Q: The target is a HEAT repeat domain-containing protein from Candidatus Micrarchaeota, possibly just one domain of it: MASPSNPILERLMLNAIKDPGELAEFAASHENPEVCKEALDKLMKMDLLEERKAALICSVVKKTSHEPVARHALGYCAVSTLPDNVKARMLRKALDEIKFESVRKEMEAWLKEHGY

The starting nanobody, numbered sequentially along its chain, is: QVQLQESGGGLVQAGGSLRLSCAASERISDSYSVGWFRQAPGREREFLAQIVLRYDVAYYAESVKDRTTISRDNAKNTVYLEMNNLNADDTGIYFCAARKGRPSSDPADYDYWGQGTQVTVSS

This is the structural model for those sequences.
């Protein structure tokens, strides 16, 4: 399979996605982890309720097969503007869904550092 | 131990773009966040953007997020700030700053600061 090497096509595909749910699905399923991270970056700049963004992030964490994508997605939860107690609830819900032990350990460390 | 130096400032026409660089004296550890701030005359430093190196994720002030991008180049130990559609209110001294530990938008929380670079937006 060679077509993921067409950067113009990948940019057009990403730029055409306007729906936040579709953007999250693209971020969760695309085979190139760098394009997945770009999709997450686009999602996080959208004018959405922070709780909606967090729910979409959790859906990406559940589905992704790429450790760097999971780390990137959970990093956004960790740095979000939501109150720390809200972030902690979201991270705890995601902990059982995290496929990657290194990422799970980092999120557990975040929870401990913030008193949760 | 991190020493920071901004570059890329100068005179820019309204409607134009800026691209500032924050060069670090050594490779910046992933335990740091790097932020960009600006200060107009007579005002306090204003947070613009930060990149949290551990997660390679960015956070932006709401007032500028639609036209601002922060990024980094691992090979050069450099963090960039790009801002489009400039206007006169963007005139000021732009600073990069770094802190170890939790990310923050409060300038008092930052441990290392560059000397600043002047950006002047003219019409």
């Amino acid at each position: 399979m060679a077509s993921p090497s067409n950067p113009i096509l990948e940019r057009l595909m990403l730029n055409a996605i306007k729906d936040p749910g579709e953007l999250a699905e693209f971020a969760a399923s695309h085979e190139n982890p760098e394009v997945c991270k770009e999709a997450l970056d686009k999602l996080m700049k959208m004018d959405l309720l922070e709780e909606r963004k967090a729910a979409l992030i959790c859906s990406v964490v559940k589905k992704t097969s790429h450790e760097p994508v999971a780390r990137h997605a959970l990093g956004y939860c960790a740095v979000s503007t939501l109150p720390d107690n809200v972030k902690a609830r979201m991270l705890r819900k995601a902990l059982d869904e995290i496929k990657f032990e290194s990422v799970r350990k980092e999120m557990e460390a975040w929870l401990k550092e913030h008193g949760y | 131990q991190v020493q920071l130096q901004e570059s890329g400032g100068g005179l820019v026409q309204a409607g134009g773009s800026l691209r500032l660089s924050c060069a670090a004296s050594e490779r910046i550890s992933d335990s740091y966040s790097v932020g960009w701030f600006r200060q107009a005359p007579g005002r306090e430093r204003e947070f613009l953007a930060q990149i949290v190196l551990r997660y390679d994720v960015a956070y932006y002030a709401e007032s500028v997020k639609d036209r601002t991008t922060i990024s980094r180049d691992n090979a050069k130990n450099t963090v960039y700030l790009e801002m489009n559609n400039l206007n006169a209110d963007d005139t000021g001294i732009y600073f990069c700053a770094a802190r170890k530990g939790r990310p923050s938008s409060d300038p008092a929380d930052y441990d290392y600061w560059g000397q600043g670079t002047q950006v002047t937006v003219s019409s």

A: All structures and binding changes discussed here are computed predictions, not laboratory measurements.

Q: What does V52Y/D56K/V57S/R102N do to the starting design?

A: Predicted affinity falls sharply, and the mutant has no reliable placement on the target. In the starting binder's CDR2, Val52 touches target Val79, the Asp56 backbone hydrogen-bonds to His72, and Val57 lies against His72, Gly75, Tyr76 and Val79. In CDR3, Arg102 pairs with target Asp84 and contacts His114. With all four changed, no single substitution can be blamed.

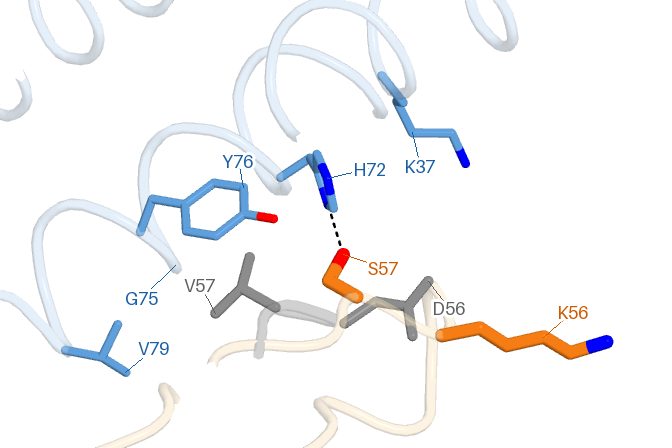
Binder substitutions V57S and D56K, with old side chains gray, new ones orange, and target Lys37, His72, Gly75, Tyr76 and Val79 blue. The close-ups each come from a single predicted structure, whose polar contacts are dashed; the description keeps to bonds found in a majority of the models.

Q: And D56E/V57L/Y59R/P103L?

A: This is also expected to be a much weaker binder, with no dependable pose. Besides lengthening binder residues 56 and 57, it replaces Tyr59, which rests on target Thr81, and Pro103, which rests on Val79. Their separate effects are unknown.

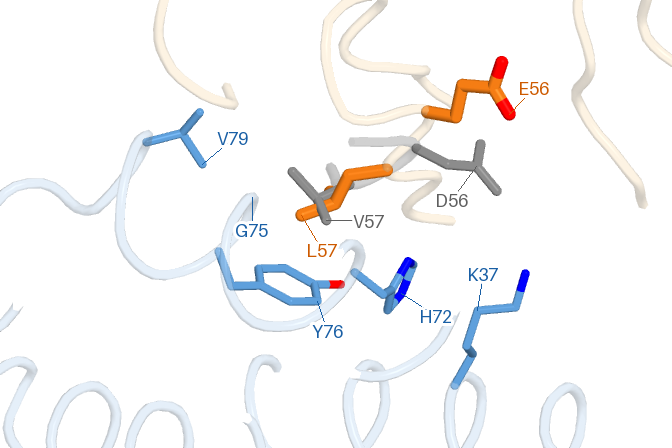
V57L and D56E near target Lys37, His72, Gly75, Tyr76 and Val79.

Q: What about V57Y alone?

A: It is predicted to be severely damaging, and the complex is no longer modelled with confidence. Binder Val57 sits close against a target helix at Gly75, where the absence of a side chain allows a close approach. A tyrosine ring is probably too bulky there.

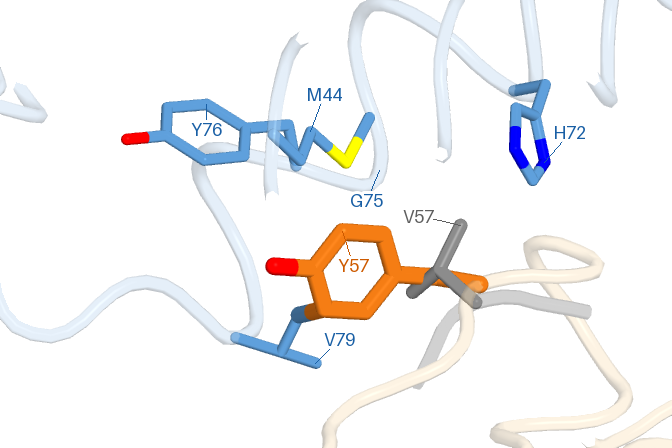
V57Y with target Met44, His72, Gly75, Tyr76 and Val79.

Q: How does V52P/D56S/Y59L/R102V fare?

A: It ranks far lower than the start and finds no convincing pose. Binder Arg102 gives up the charge that paired with target Asp84, and proline may distort CDR2 near target Val79, but neither explanation is tested separately.

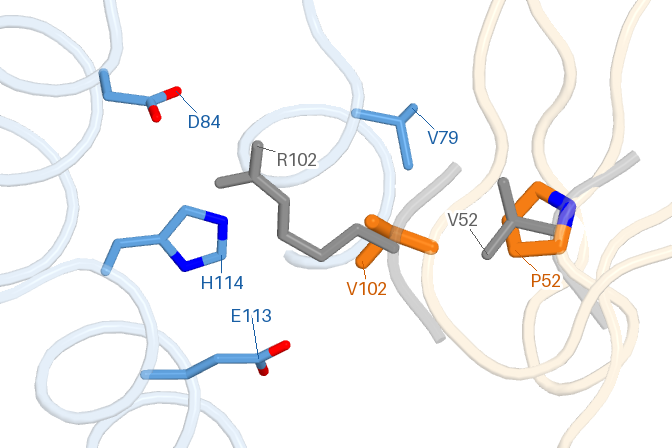
R102V and V52P, overlaid on the earlier pose, with target Val79, Asp84, Glu113 and His114.

Q: What happens with Y55L/V57L?

A: The mutant is a far poorer predicted binder, and its position is uncertain. Binder Tyr55 lies against target Gly75, Ala78 and Met107, with its backbone bonded to His72. Both substitutions stay hydrophobic, so shape may matter more than greasiness in this patch.

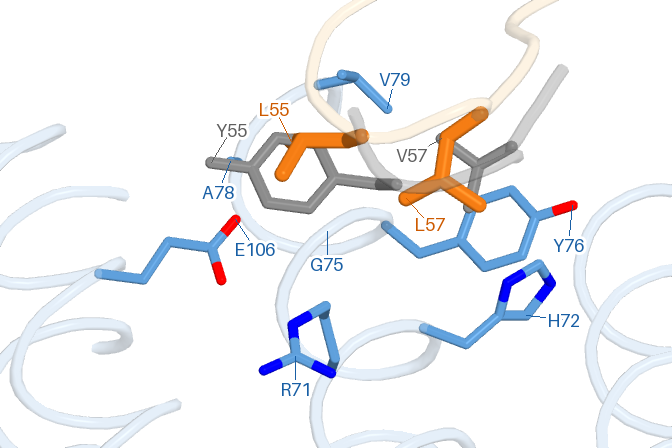
Y55L and V57L among target Arg71, His72, Gly75, Tyr76, Ala78, Val79 and Glu106.

Q: What does A58L do?

A: It is predicted to be advantageous and becomes the best design so far. In CDR2, Ala58 only grazes target Tyr76, whereas Leu58 reaches Asp41 and hydrogen-bonds to Tyr76 through its backbone. Binder Tyr55 gains contact with Arg71, and Tyr59 with Val79, while residues 56 and 57 loosen their hold on His72. The longer side chain seems to fill spare room and reseat the loop.

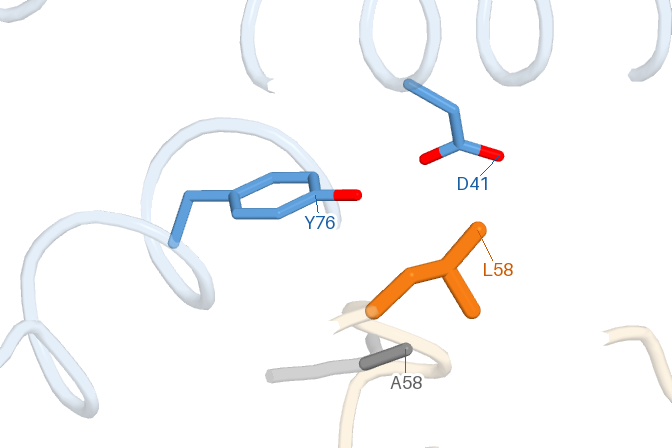
A58L beside target Asp41 and Tyr76.

Q: And V34I/D56S on top of that?

A: Predicted affinity rises, making this the best design so far. Residue 34, in CDR1, has no lasting target contact either way. Binder Asp56 brushes target Lys37, Asp41 and His72, and serine brushes only His72. Binder Arg54 and Tyr55 now reach Trp110 and Arg102 reaches Tyr116, although Tyr55 loses Val79 and a hydrogen bond to Glu106. Removing a negative charge near Asp41 may help, but Ile34 could also contribute.

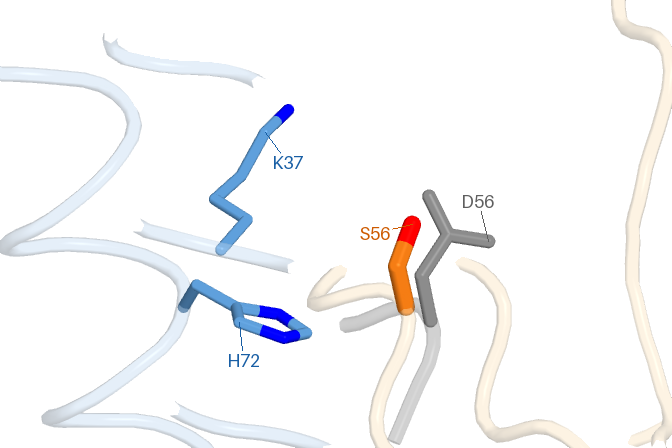
D56S near target Lys37 and His72.

Q: What about P103R?

A: It ranks lower and is dropped. Binder residue 103 touches target Val79 as either proline or arginine. Despite new contacts with Glu106 and His114, the binder loses those just gained with Trp110 and Tyr116. Proline's rigidity may help hold CDR3 in place in this background.

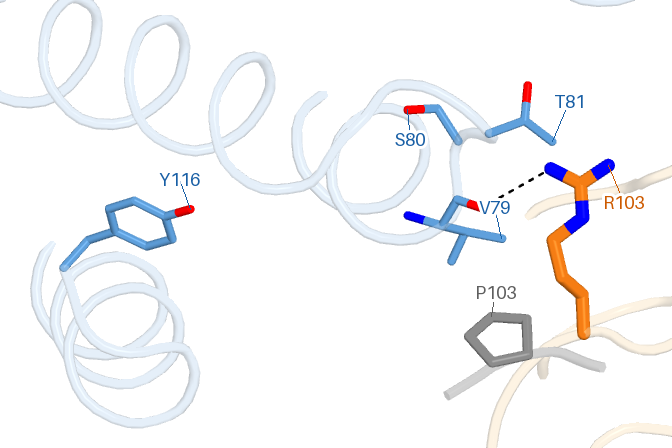
P103R with target Val79, Ser80, Thr81 and Tyr116.

Q: How does S31Y/Y55G/L58I/R102A come out?

A: Predicted affinity drops steeply, leaving no trustworthy pose. Glycine removes the binder ring lying against target Arg71, Gly75, Met107 and Trp110, and alanine removes Arg102's reach to Gly115 and Tyr116. Either could be costly, though the changes at Leu58 and the peripheral Ser31 may share the blame.

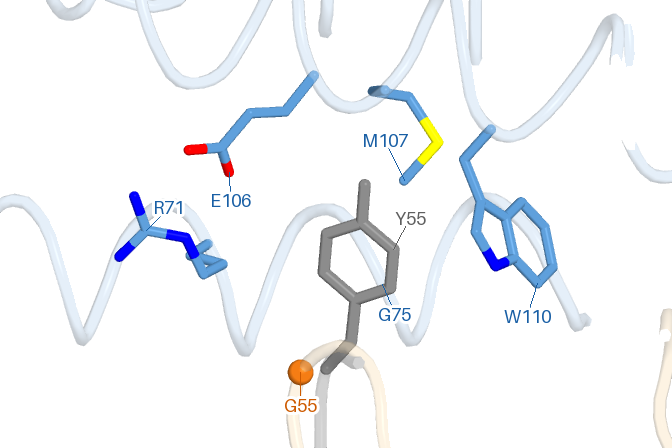
Y55G, overlaid on the earlier pose, with target Arg71, Gly75, Glu106, Met107 and Trp110.

Q: And R54V/Y55K/S56L/R102H?

A: This mutant ranks far lower and cannot be placed reliably. It replaces binder Arg54 and Tyr55, which both touch target Trp110, along with Ser56 and Arg102. A lysine at 55 could bring positive charge near target Arg71, one possible cause among several.

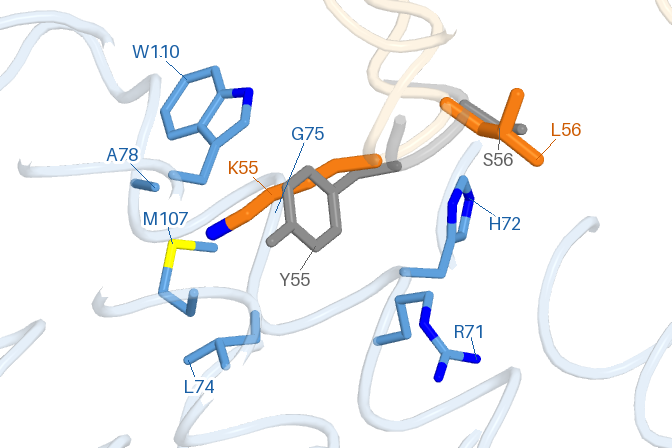
Y55K and S56L, overlaid on the earlier pose, with target Arg71, His72, Leu74, Gly75, Ala78, Met107 and Trp110.

Q: What does Y55N do by itself?

A: It is predicted to be highly damaging, with no well-defined complex. Binder Tyr55 spans target Arg71, Gly75, Met107 and Trp110 and hydrogen-bonds to the Met107 backbone. Small, polar asparagine presumably cannot cover that largely nonpolar surface between helices.

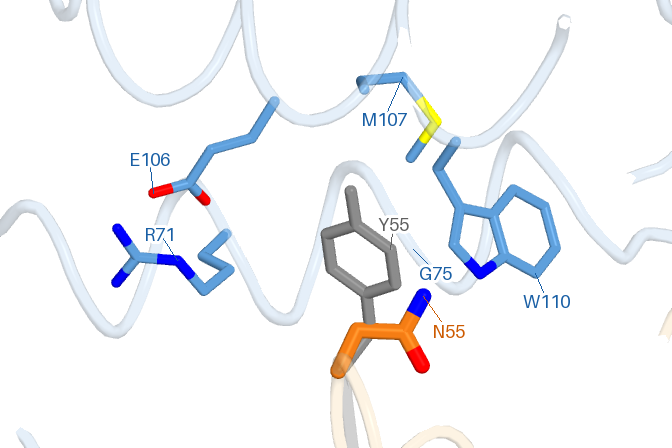
Y55N, overlaid on the earlier pose, with target Arg71, Gly75, Glu106, Met107 and Trp110.

Q: What about Y55W?

A: It is predicted to be tolerated, ranking about level, so the best design so far keeps tyrosine. Tryptophan covers the same target residues plus Glu106 and retains the backbone bond to His72, but loses the hydrogen bond to Met107. Binder Arg54 gains a salt bridge with Glu106 and a backbone bond to Arg71, whose like charge is now close. These changes appear to cancel, suggesting that a broad ring matters more than the hydroxyl.

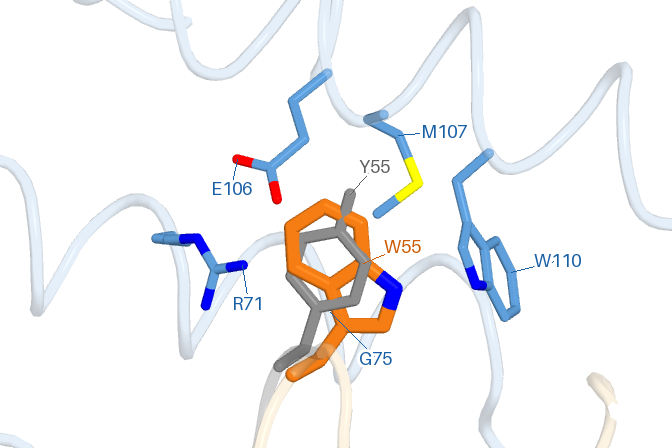
Y55W against target Arg71, Gly75, Glu106, Met107 and Trp110.

Q: How does Y55L/V57I/L58W/R102F fare?

A: A much weaker binder is expected, and no pose is convincing. The binder loses its ring at 55, gains bulk at 57 and 58 against the target's Gly75, Tyr76 and Asp41, and loses Arg102's hydrogen bond to Gly115. Poor fit is plausible, but the causes cannot be separated.

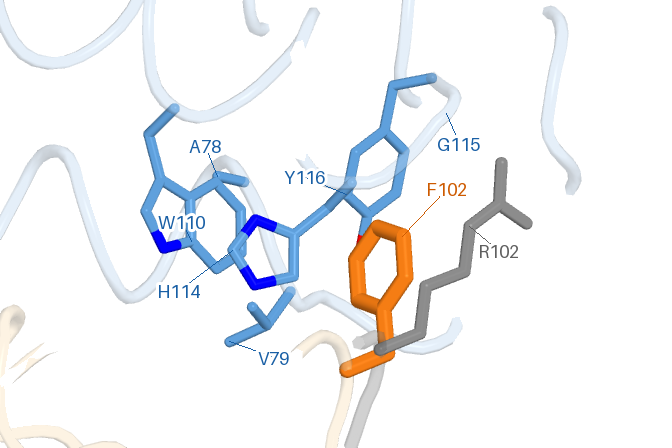
R102F, overlaid on the earlier pose, with target Ala78, Val79, Trp110, His114, Gly115 and Tyr116.

Q: And R102G alone?

A: It ranks far lower. Binder Arg102 bonds to the backbone of target Gly115 and leans on Tyr116, whereas glycine makes no lasting contact. Binder Arg54 and Tyr55 also lose Trp110, with Tyr55 picking up Val79. The arginine may steady the wider interface, or glycine may make CDR3 too flexible.

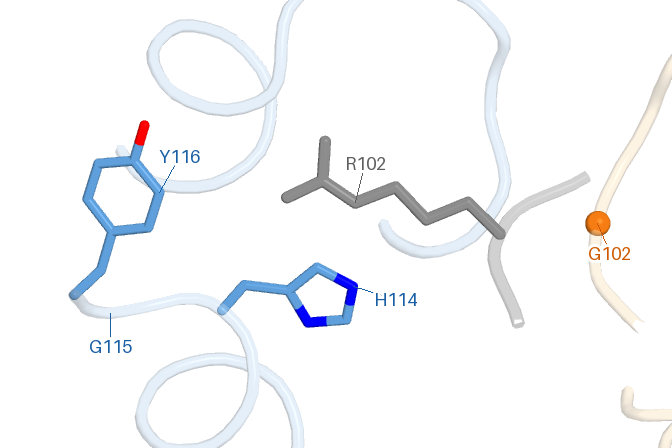
R102G near target His114, Gly115 and Tyr116.

Q: What does Y55W/R99G/P103R/D106S do?

A: It is a better predicted binder and becomes the best design so far. Trp55 again adds target Glu106, and binder Arg54 again engages Glu106 and Arg71. Arg103 touches Thr81 where proline touched Val79, while binder Val57 loses Val79 and Arg102 loses Tyr116. CDR3 residues 99 and 106 have no lasting target contact before or after. Since Y55W alone is neutral and P103R alone ranks lower, the gain seems to need the combination or an indirect effect of R99G or D106S. The contacts do not settle it.

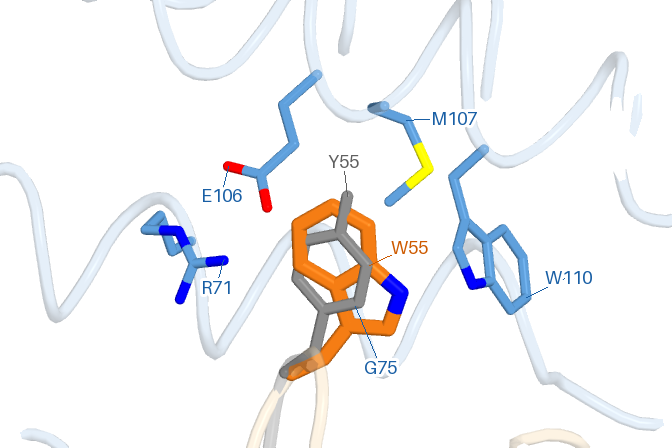
Y55W in this mutant, with target Arg71, Gly75, Glu106, Met107 and Trp110.

Q: What happens with W55N from there?

A: Predicted affinity falls a long way, and the pose becomes unreliable. Asparagine replaces the binder ring covering target Arg71, Gly75, Glu106, Met107 and Trp110. As with Y55N, the lost aromatic surface is the likely reason.

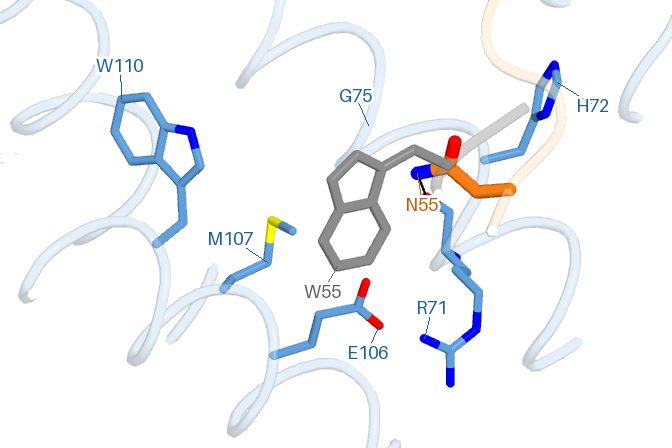
W55N with target Arg71, His72, Gly75, Glu106, Met107 and Trp110.

Q: And L58A?

A: The reversion is expected to be a weaker binder and is not kept. Alanine loses target Asp41 and the backbone bond to Tyr76. Binder Tyr59 also comes away from Tyr76 and Val79, although Val57 regains Val79. This mirrors A58L and supports the idea that leucine helps seat its neighbor.

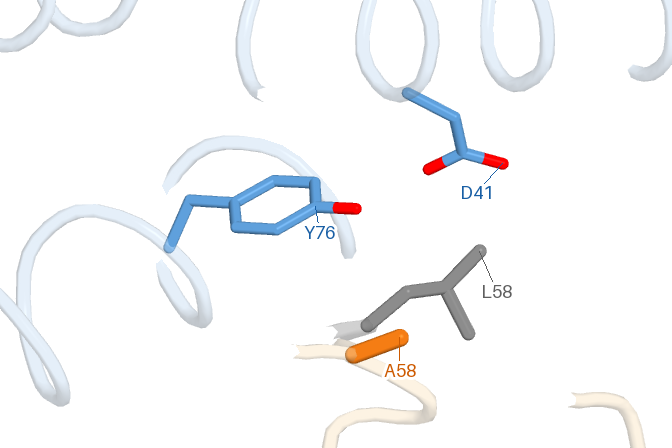
L58A beside target Asp41 and Tyr76.

Q: What about R54H?

A: It ranks about the same, so arginine stays. Binder His54 keeps the backbone bond to target Arg71 and the contact with Trp110. The salt bridge with Glu106 becomes a hydrogen bond, but the like-charge pairing with Arg71 disappears, which may compensate.

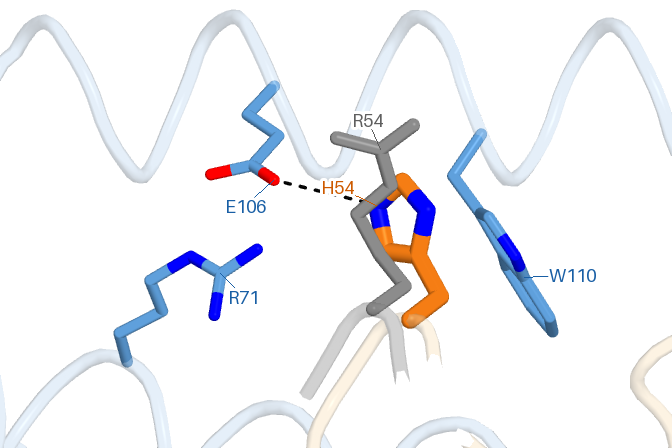
R54H with target Arg71, Glu106 and Trp110.

Q: How does I34V/L58A/R103P/D111A turn out?

A: It is a poorer predicted binder and is set aside. Binder residues 34 and 111 make no lasting target contact in either form. Pro103 returns to target Val79, as do Val52 and Val57, but Ala58 loses Asp41 and the Tyr76 bond, and Tyr59 shifts from Tyr76 and Val79 to Thr81. L58A alone also ranks lower, so it may account for the decline.

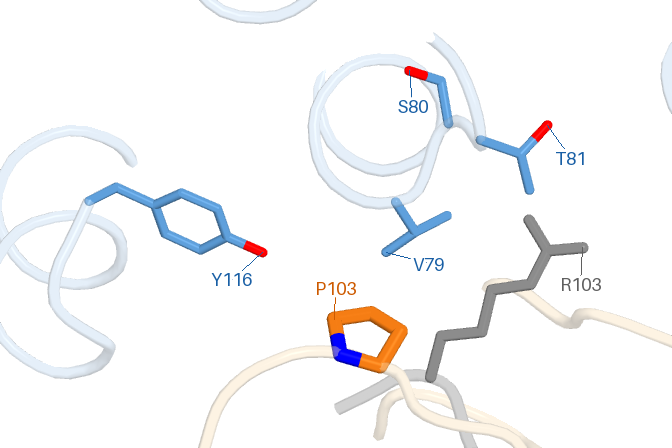
R103P near target Val79, Ser80, Thr81 and Tyr116.

Q: Which design is best overall?

A: The one carrying V34I/Y55W/D56S/A58L/R99G/P103R/D106S ranks far higher than the start and has a confidently predicted interface. Its sequence is: QVQLQESGGGLVQAGGSLRLSCAASERISDSYSIGWFRQAPGREREFLAQIVLRWSVLYYAESVKDRTTISRDNAKNTVYLEMNNLNADDTGIYFCAAGKGRRSSSPADYDYWGQGTQVTVSS

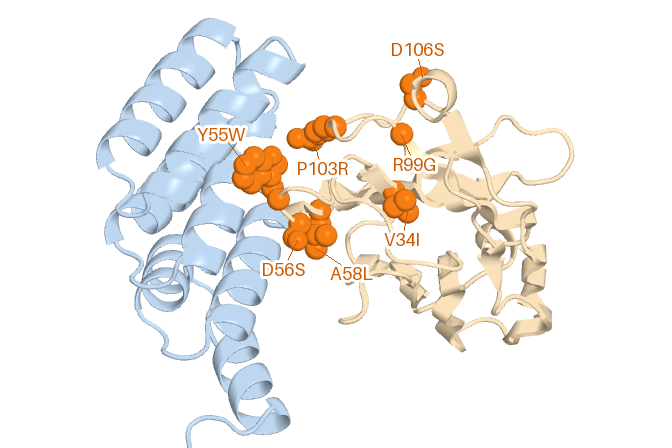
The final complex, with the target pale blue, the binder pale orange and side chains that differ from the start as orange spheres.

Q: What does this target want from a binder?

A: The predictions favor a CDR2 that fits closely against the target's helices. Binder position 55 wants a broad aromatic, tyrosine or tryptophan, over target Arg71, Gly75, Met107 and Trp110. Position 57 suits compact valine against Gly75 and Tyr76. Leucine is preferred to alanine at 58, reaching Asp41 and apparently helping Tyr59 lie on Tyr76 and Val79. At 54, arginine or histidine can pair with Glu106 and touch Trp110.

In the framework, binder Tyr60, Lys65 and Thr68 meet target Lys45, and Lys65 pairs with Asp47, while Glu62 sits near that same negative charge. None of these positions is tested. Ile34, Ser56, Gly99, Arg103 and Ser106 are favored only as parts of combinations.

The predictions argue against asparagine at 55, a bulky ring at 57 and glycine at 102, although Arg102 has no lasting contact in the final model. They also caution against changing several core contact residues at once, which repeatedly leaves the binder without a reliable pose.